Q: The site centres on the serine that, in acyl carrier proteins, normally holds the phosphopantetheine arm. The target is an Actinomycetes acyl carrier protein: MSDDVKSEVVRMLIDVVGEDFLLDVEIGPGTTFGDDLGLESIEFVALVDRLRARYGDRVDFPAFIAGLDLDQLMNLTVGDVVDHIAAQEQAHA

The starting minibinder has 67 residues: VFFFYLQIPANRRAAEQGVADYRDYVRRNGGGEEDAENLPPDILLVIAMAAVVYYLMEYRRRHRRRQ

Computed backbone of the complex, before any changes:
């Protein structure tokens, strides 16, 4: 069920970086945005803005990011984002 | 907690550069000058945090020494 959230997160990531960027990348729950995906700060911000636009009624994603310490943000994974969104949607379902 | 990281001048400079860079990104992607200047405050905070993280990751890579 969180596969739907993962699929949407991946789609937004492609919108930000372009599908050619991800052709050789397998994205798993442990894939980090920084070290594994190599996102620049601008690309990460664009992703967060898209997440805010998509999920903002149910998930305050900028607040989630602001609540992290810098070590947590530095090591943030695709799974962390998907799990946070899925948990918030479960609470409202 | 993040506000304490902005007390360090290097982190503050990275955050300011990140905001400027993101505004340029918005301009290049068809957002126009007004969109680049009218970013929501919560997004500005995320920009600052991401820029500091990127700066620290680059610093770590340059100073990576085997321990």
């Amino acid at each position: 069920m969180s596969d739907d959230v993962k699929s949407e997160v991946v789609r937004m990531l492609i919108d930000v970086v372009g599908e050619d960027f991800l052709l050789d990348v397998e994205i798993g729950p442990g894939t980090t945005f920084g070290d594994d995906l190599g996102l620049e700060s601008i690309e990460f911000v664009a992703l967060v803005d898209r997440l805010r636009a998509r999920y903002g009624d149910r998930v305050d994603f900028p607040a989630f990011i602001a609540g992290l310490d810098l070590d947590q943000l530095m090591n943030l994974t695709v799974g962390d984002v998907v799990d946070h969104i899925a948990a918030q949607e479960q609470a409202h379902a | 907690v993040f506000f304490f990281y902005l007390q360090i001048p290097a982190n503050r400079r990275a955050a300011e550069q990140g905001v400027a860079d993101y505004r340029d990104y918005v301009r290049r992607n068809g957002g126009g000058e007004e969109d680049a200047e009218n970013l929501p405050p919560d997004i500005l905070l995320v920009i600052a945090m991401a820029a500091v993280v990127y700066y620290l990751m680059e610093y770590r890579r340059r100073h990576r020494r085997r321990q």

What kind of evidence is there?

A: Every structure and binding outcome here is a computational prediction, and none comes from an assay.

Q: Can I order Tyr25→Thr with Asp42→Pro without worrying about losing binding? Binder Tyr25 touches target Ile42 and Ala46; binder Asp42 touches target Pro62, near the like-charged Asp60.

A: No, predicted binding drops sharply, and no reliable complex emerges. Lost ring packing or a proline disturbing helix 3 could be responsible.

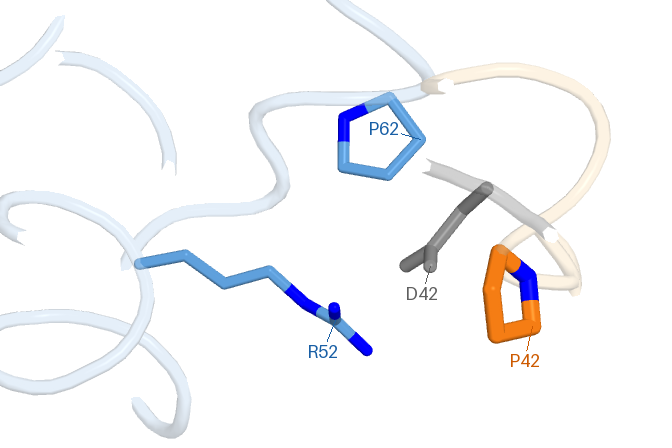
Asp42→Pro beside target Arg52 and Pro62, with the old side chain gray, the new orange and target residues blue. The close-ups each come from a single predicted structure, whose polar contacts are dashed; a bond that most other predictions lack is treated as absent in the text.

Q: Would Phe2→Leu with Tyr25→Ile mature affinity? Phe2, in a binder loop, meets target Leu70, while Tyr25 covers target Ile42 and Ala46.

A: No, predicted affinity erodes severely, leaving no dependable pose. Both rounds remove Tyr25 from helix 1, suggesting its ring matters.

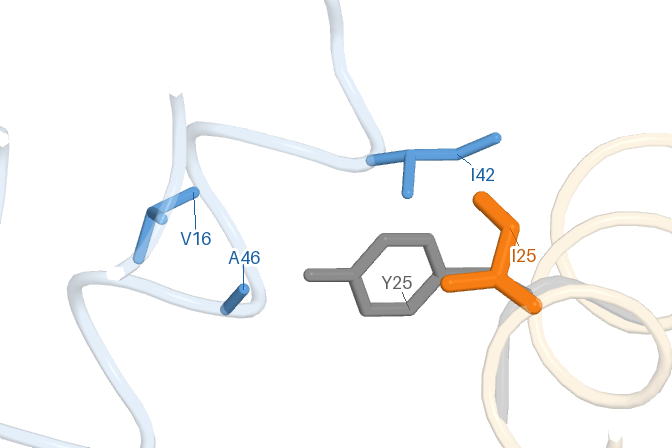
Tyr25→Ile, laid onto the earlier pose, near target Ile42 and Ala46.

Q: Is Val53→Ala with Leu56→Glu deleterious? On helix 3, Val53 contacts target Leu70, Leu73 and Met74, and binder Leu56 shares that methionine.

A: No, it is predicted to be advantageous and becomes the running best. Ala53 keeps target Leu73, Glu56 keeps target Met74, and binder Arg60 gains a salt bridge to target Asp71. Less bulk may let the helix settle, though neither mutation is isolated.

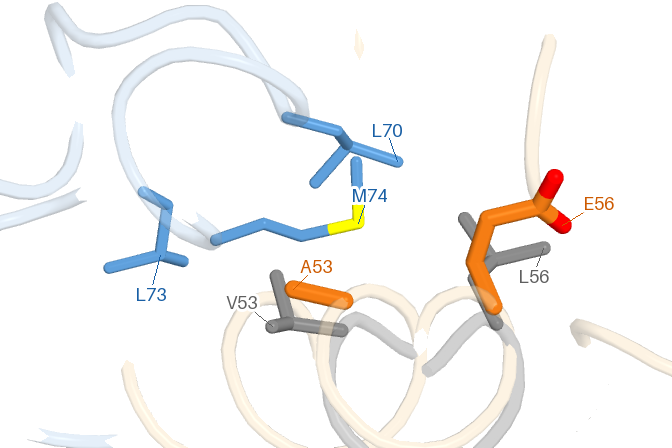
Val53→Ala and Leu56→Glu beside target Leu70, Leu73 and Met74.

Q: Is Tyr5→Val with Ile43→Phe worth pursuing? Loop residue Tyr5 rests on target Leu70, and Ile43 in helix 3 on target Asp49 and Arg52.

A: Not for binding, which is predicted to stay level. Val5 still reaches target Leu70, while Phe43 meets target Val45, Val48 and Asp49. Binder Val46 loses target Val48, so packing may simply be redistributed.

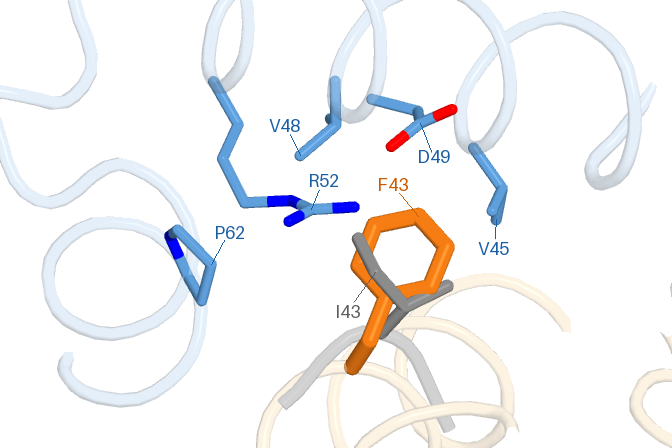
Ile43→Phe among target Val45, Val48, Asp49 and Arg52.

Q: Can I safely order Tyr25→Arg with Ala50→Pro? Tyr25 lies against target Ile42 and Ala46; Ala50 just grazes target Ser41, Phe44, Val45 and Leu73.

A: No, binding is expected to fall steeply, with no trustworthy placement. Proline probably distorts helix 3, and the Tyr25 ring is missing again.

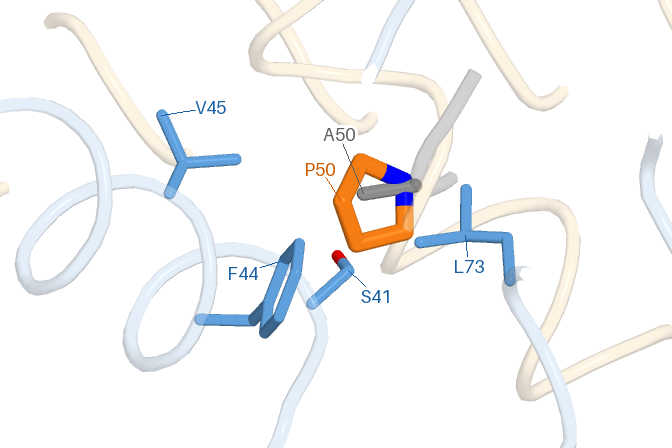
Ala50→Pro, laid onto the earlier pose, near target Ser41, Phe44, Val45 and Leu73.

Q: Would Ile43→Met with Met49→Arg count as affinity-maturing? Ile43 touches target Asp49 and Arg52; Met49 touches target Ile65, Ala66 and Leu73.

A: No, computed affinity stays flat. Met43 adds target Val48, and Arg49 hydrogen-bonds to the target backbone at Ile65, Ala66 and Leu68. Those bonds may only repay the lost hydrophobic packing.

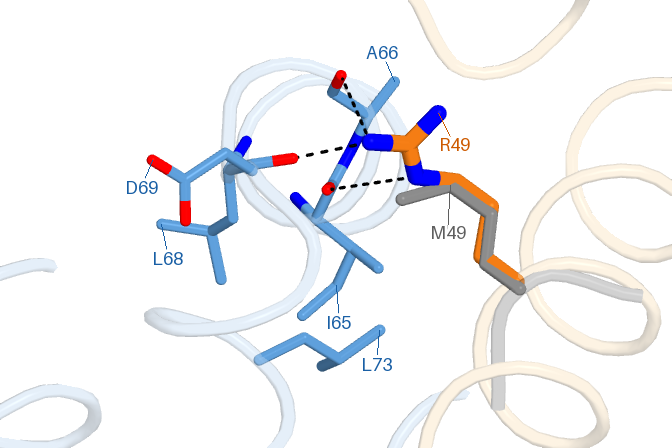
Met49→Arg beside target Ile65, Ala66, Leu68 and Leu73.

Q: Is Ile43→Met alone deleterious, given the isoleucine's contacts with target Asp49 and Arg52?

A: No, it is predicted to be neutral. Methionine keeps both and adds target Val48, apparently doing much the same job.

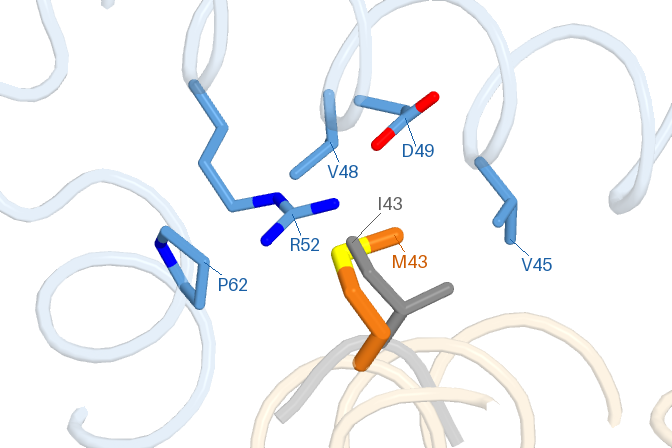
Ile43→Met beside target Val48, Asp49 and Arg52.

Q: Is Asp42→Arg with Tyr54→Leu worth pursuing? In the running best, Asp42 forms a salt bridge with target Arg52, and Tyr54 leans on target Glu40 and Ser41.

A: No, it is modelled to bind far worse, without a convincing pose. Arginine may repel target Arg52, and leucine may suit the polar patch poorly.

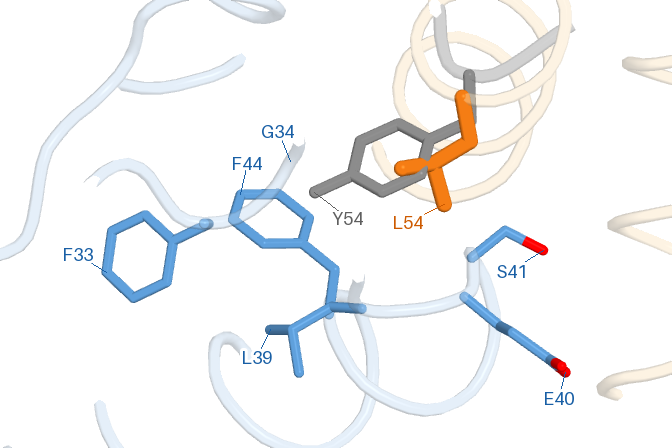
Tyr54→Leu near target Glu40, Ser41 and Phe44.

Q: Can I order Ile43→Ala with Val46→Glu without risking binding? Ile43 meets target Asp49 and Arg52; Val46 nestles among target Val48, Pro62 and Ile65.

A: No, predicted binding falls heavily, and the binder finds no clear position. Burying a charge among hydrophobic residues is probably costly, and shortening Ile43 may add to that.

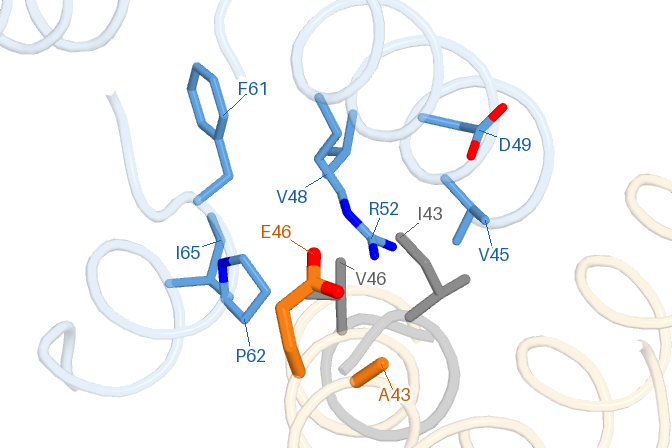
Val46→Glu and Ile43→Ala among target Val48, Arg52, Pro62 and Ile65.

Q: Would Ile43→Ala alone, trimming the side chain against target Asp49 and Arg52, mature affinity?

A: No, predicted affinity erodes, though less than with Val46→Glu included. Ala43 makes no lasting contact, and binder Arg60 loses its bridge to target Asp71. This position seems to need bulk.

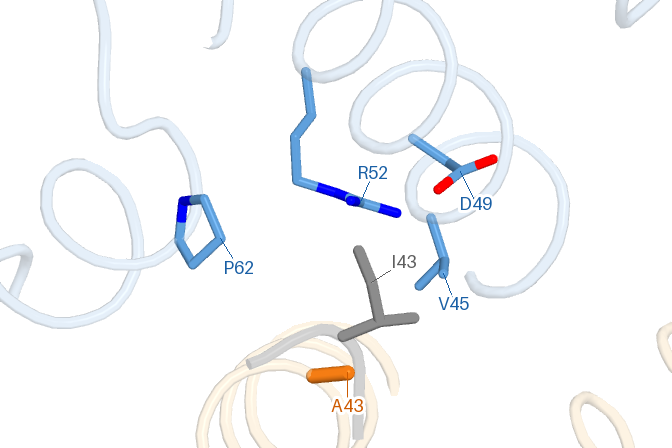
Ile43→Ala near target Asp49 and Arg52.

Q: Is Tyr25→Phe with Tyr54→Gln deleterious? The first tyrosine touches target Ile42 and Ala46, the second target Glu40 and Ser41.

A: No, the prediction is neutral, so the running best stands. Phe25 retains target Ile42, suggesting the ring matters more than the hydroxyl. Gln54 keeps both partners and hydrogen-bonds to the backbone and side chain of target Ser41.

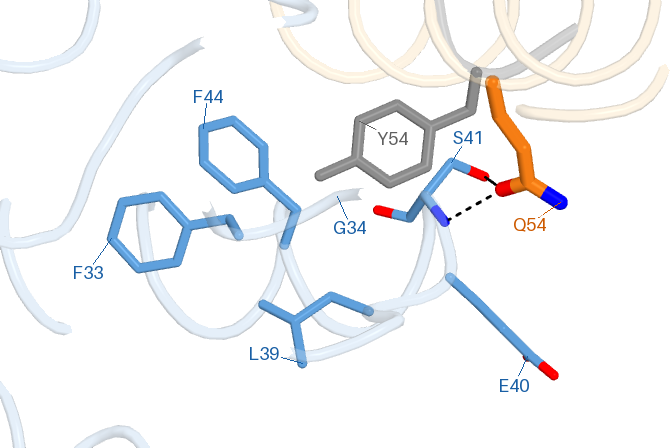
Tyr54→Gln beside target Glu40 and Ser41.

Q: Is Phe2→Asp with Ile47→Ala worth pursuing? Phe2 contacts target Leu70, and Ile47 in helix 3 contacts target Val45.

A: Yes, it is predicted to bind better, and both mutations carry forward. Asp2 has no stable partner, Ala47 still touches target Val45, and binder Tyr22 gains a hydrogen bond to target Asp49. The smaller alanine may let Tyr22 shift, but either mutation could contribute.

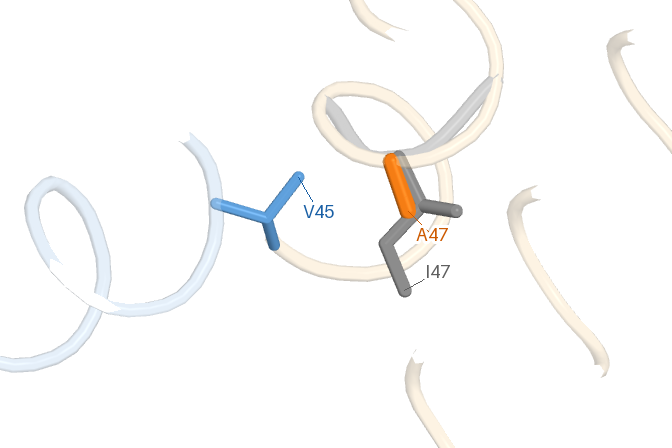
Ile47→Ala beside target Val45.

Q: Can I order Tyr22→Ile with Val46→Lys and keep binding? Besides that hydrogen bond, Tyr22 in helix 1 covers target Val45 and Ala46; binder Val46 sits against target Val48, Pro62 and Ile65.

A: No, a large drop is predicted, with no credible complex. Lysine probably fits the hydrophobic patch as poorly as glutamate, and isoleucine cannot supply tyrosine's hydrogen bond.

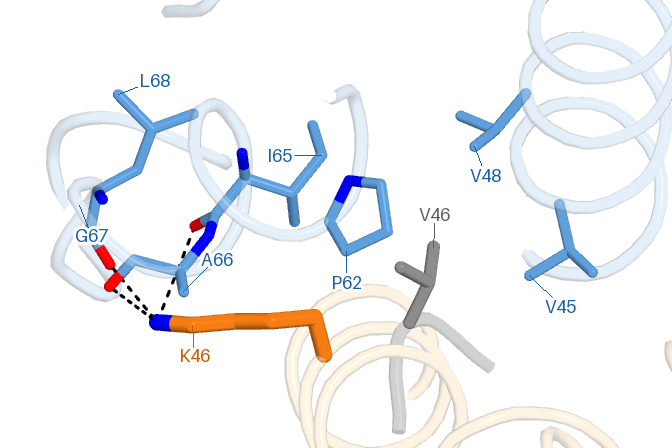
Val46→Lys among target Val48, Pro62 and Ile65.

Q: Would Ile43→Met mature affinity in this running best, where Ile43 still meets target Asp49 and Arg52?

A: No, modelled affinity again stays flat. Methionine adds target Val48 and Pro62, while binder Tyr22 loses target Ala46, perhaps an even exchange.

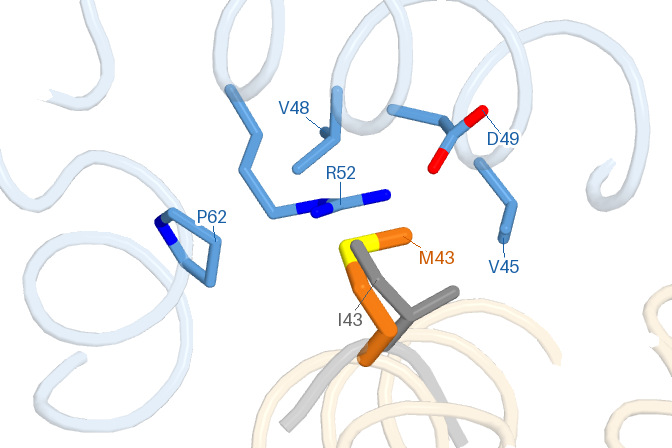
Ile43→Met among target Val48, Asp49, Arg52 and Pro62.

Q: Is Val1→Ser deleterious? The binder's first residue only brushes target Ala66.

A: No, it is computed to be advantageous and joins the running best. Ser1 makes a backbone-to-backbone hydrogen bond with target Gly67. That bond uses no side chain, so serine may help by letting the terminus reposition.

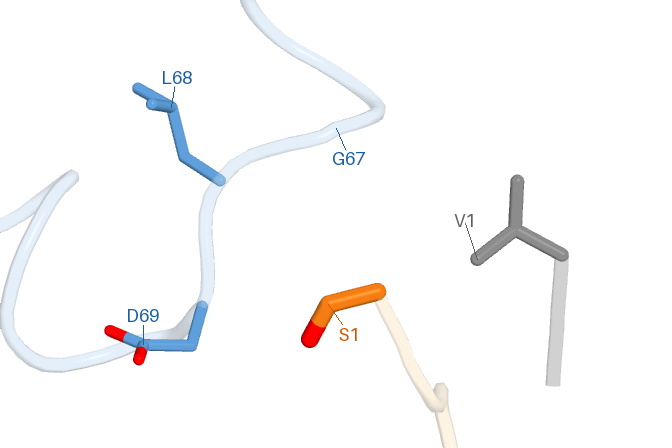
Val1→Ser near target Gly67, Leu68 and Asp69, with the old binder laid onto the new pose.

Q: Is Ala47→Thr with Tyr54→Gln worth pursuing? Ala47 touches target Val45, and Tyr54 now touches target Gly34, Leu39, Glu40 and Ser41.

A: Yes, it is expected to bind better, and both are kept. Thr47 holds target Val45, and Gln54 hydrogen-bonds to the backbone of target Ser41. Binder Tyr22 regains target Ile42, and binder Asp42 its bridge to target Arg52. Since Gln54 also appears in a neutral pair, the gain may depend on threonine or the surrounding sequence.

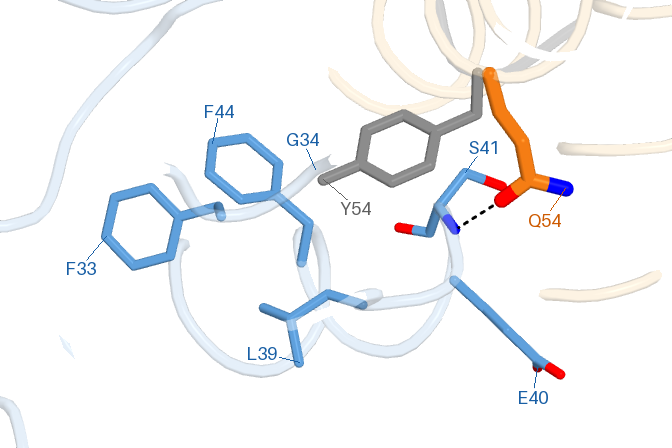
Tyr54→Gln near target Gly34, Leu39, Glu40 and Ser41.

Q: Which design ranks highest overall?

A: The one carrying Val1→Ser, Phe2→Asp, Ile47→Thr, Val53→Ala, Tyr54→Gln and Leu56→Glu. It has a confidently modelled interface and is predicted to bind far better than the start: SDFFYLQIPANRRAAEQGVADYRDYVRRNGGGEEDAENLPPDILLVTAMAAVAQYEMEYRRRHRRRQ

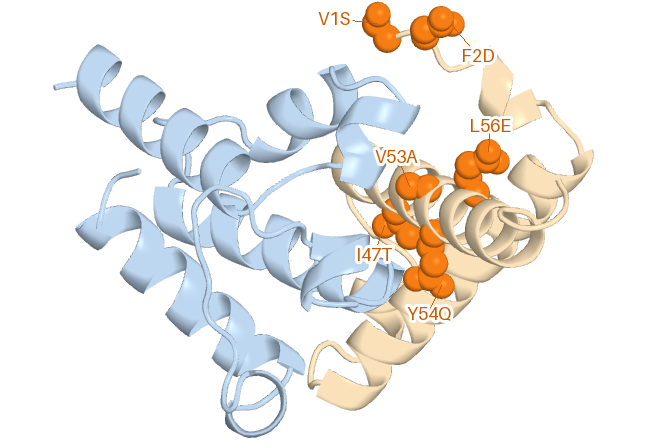
The final complex, target pale blue and binder pale orange, with side chains that differ from the start as orange spheres.

Q: What does this target want from a binder?

A: The predictions favor a helix with a hydrophobic centre: Val46 against target Val48, Pro62 and Ile65, and a bulky nonpolar residue at binder position 43. Smaller residues suit binder positions 47 and 53, facing target Val45 and Leu73. From helix 1, they favor Tyr22 bonding to target Asp49 and an aromatic ring at position 25 over target Ile42.

Around that centre, they favor polar partners: Ser1 by target Gly67, Gln54 at target Ser41, and binder Asp42, Arg60 and Arg61 paired with target Arg52, Asp71 and Asp35, respectively. They disfavor alanine at binder position 43 and, on the evidence of paired mutations only, charge at 46, ring loss at 25 and proline in helix 3.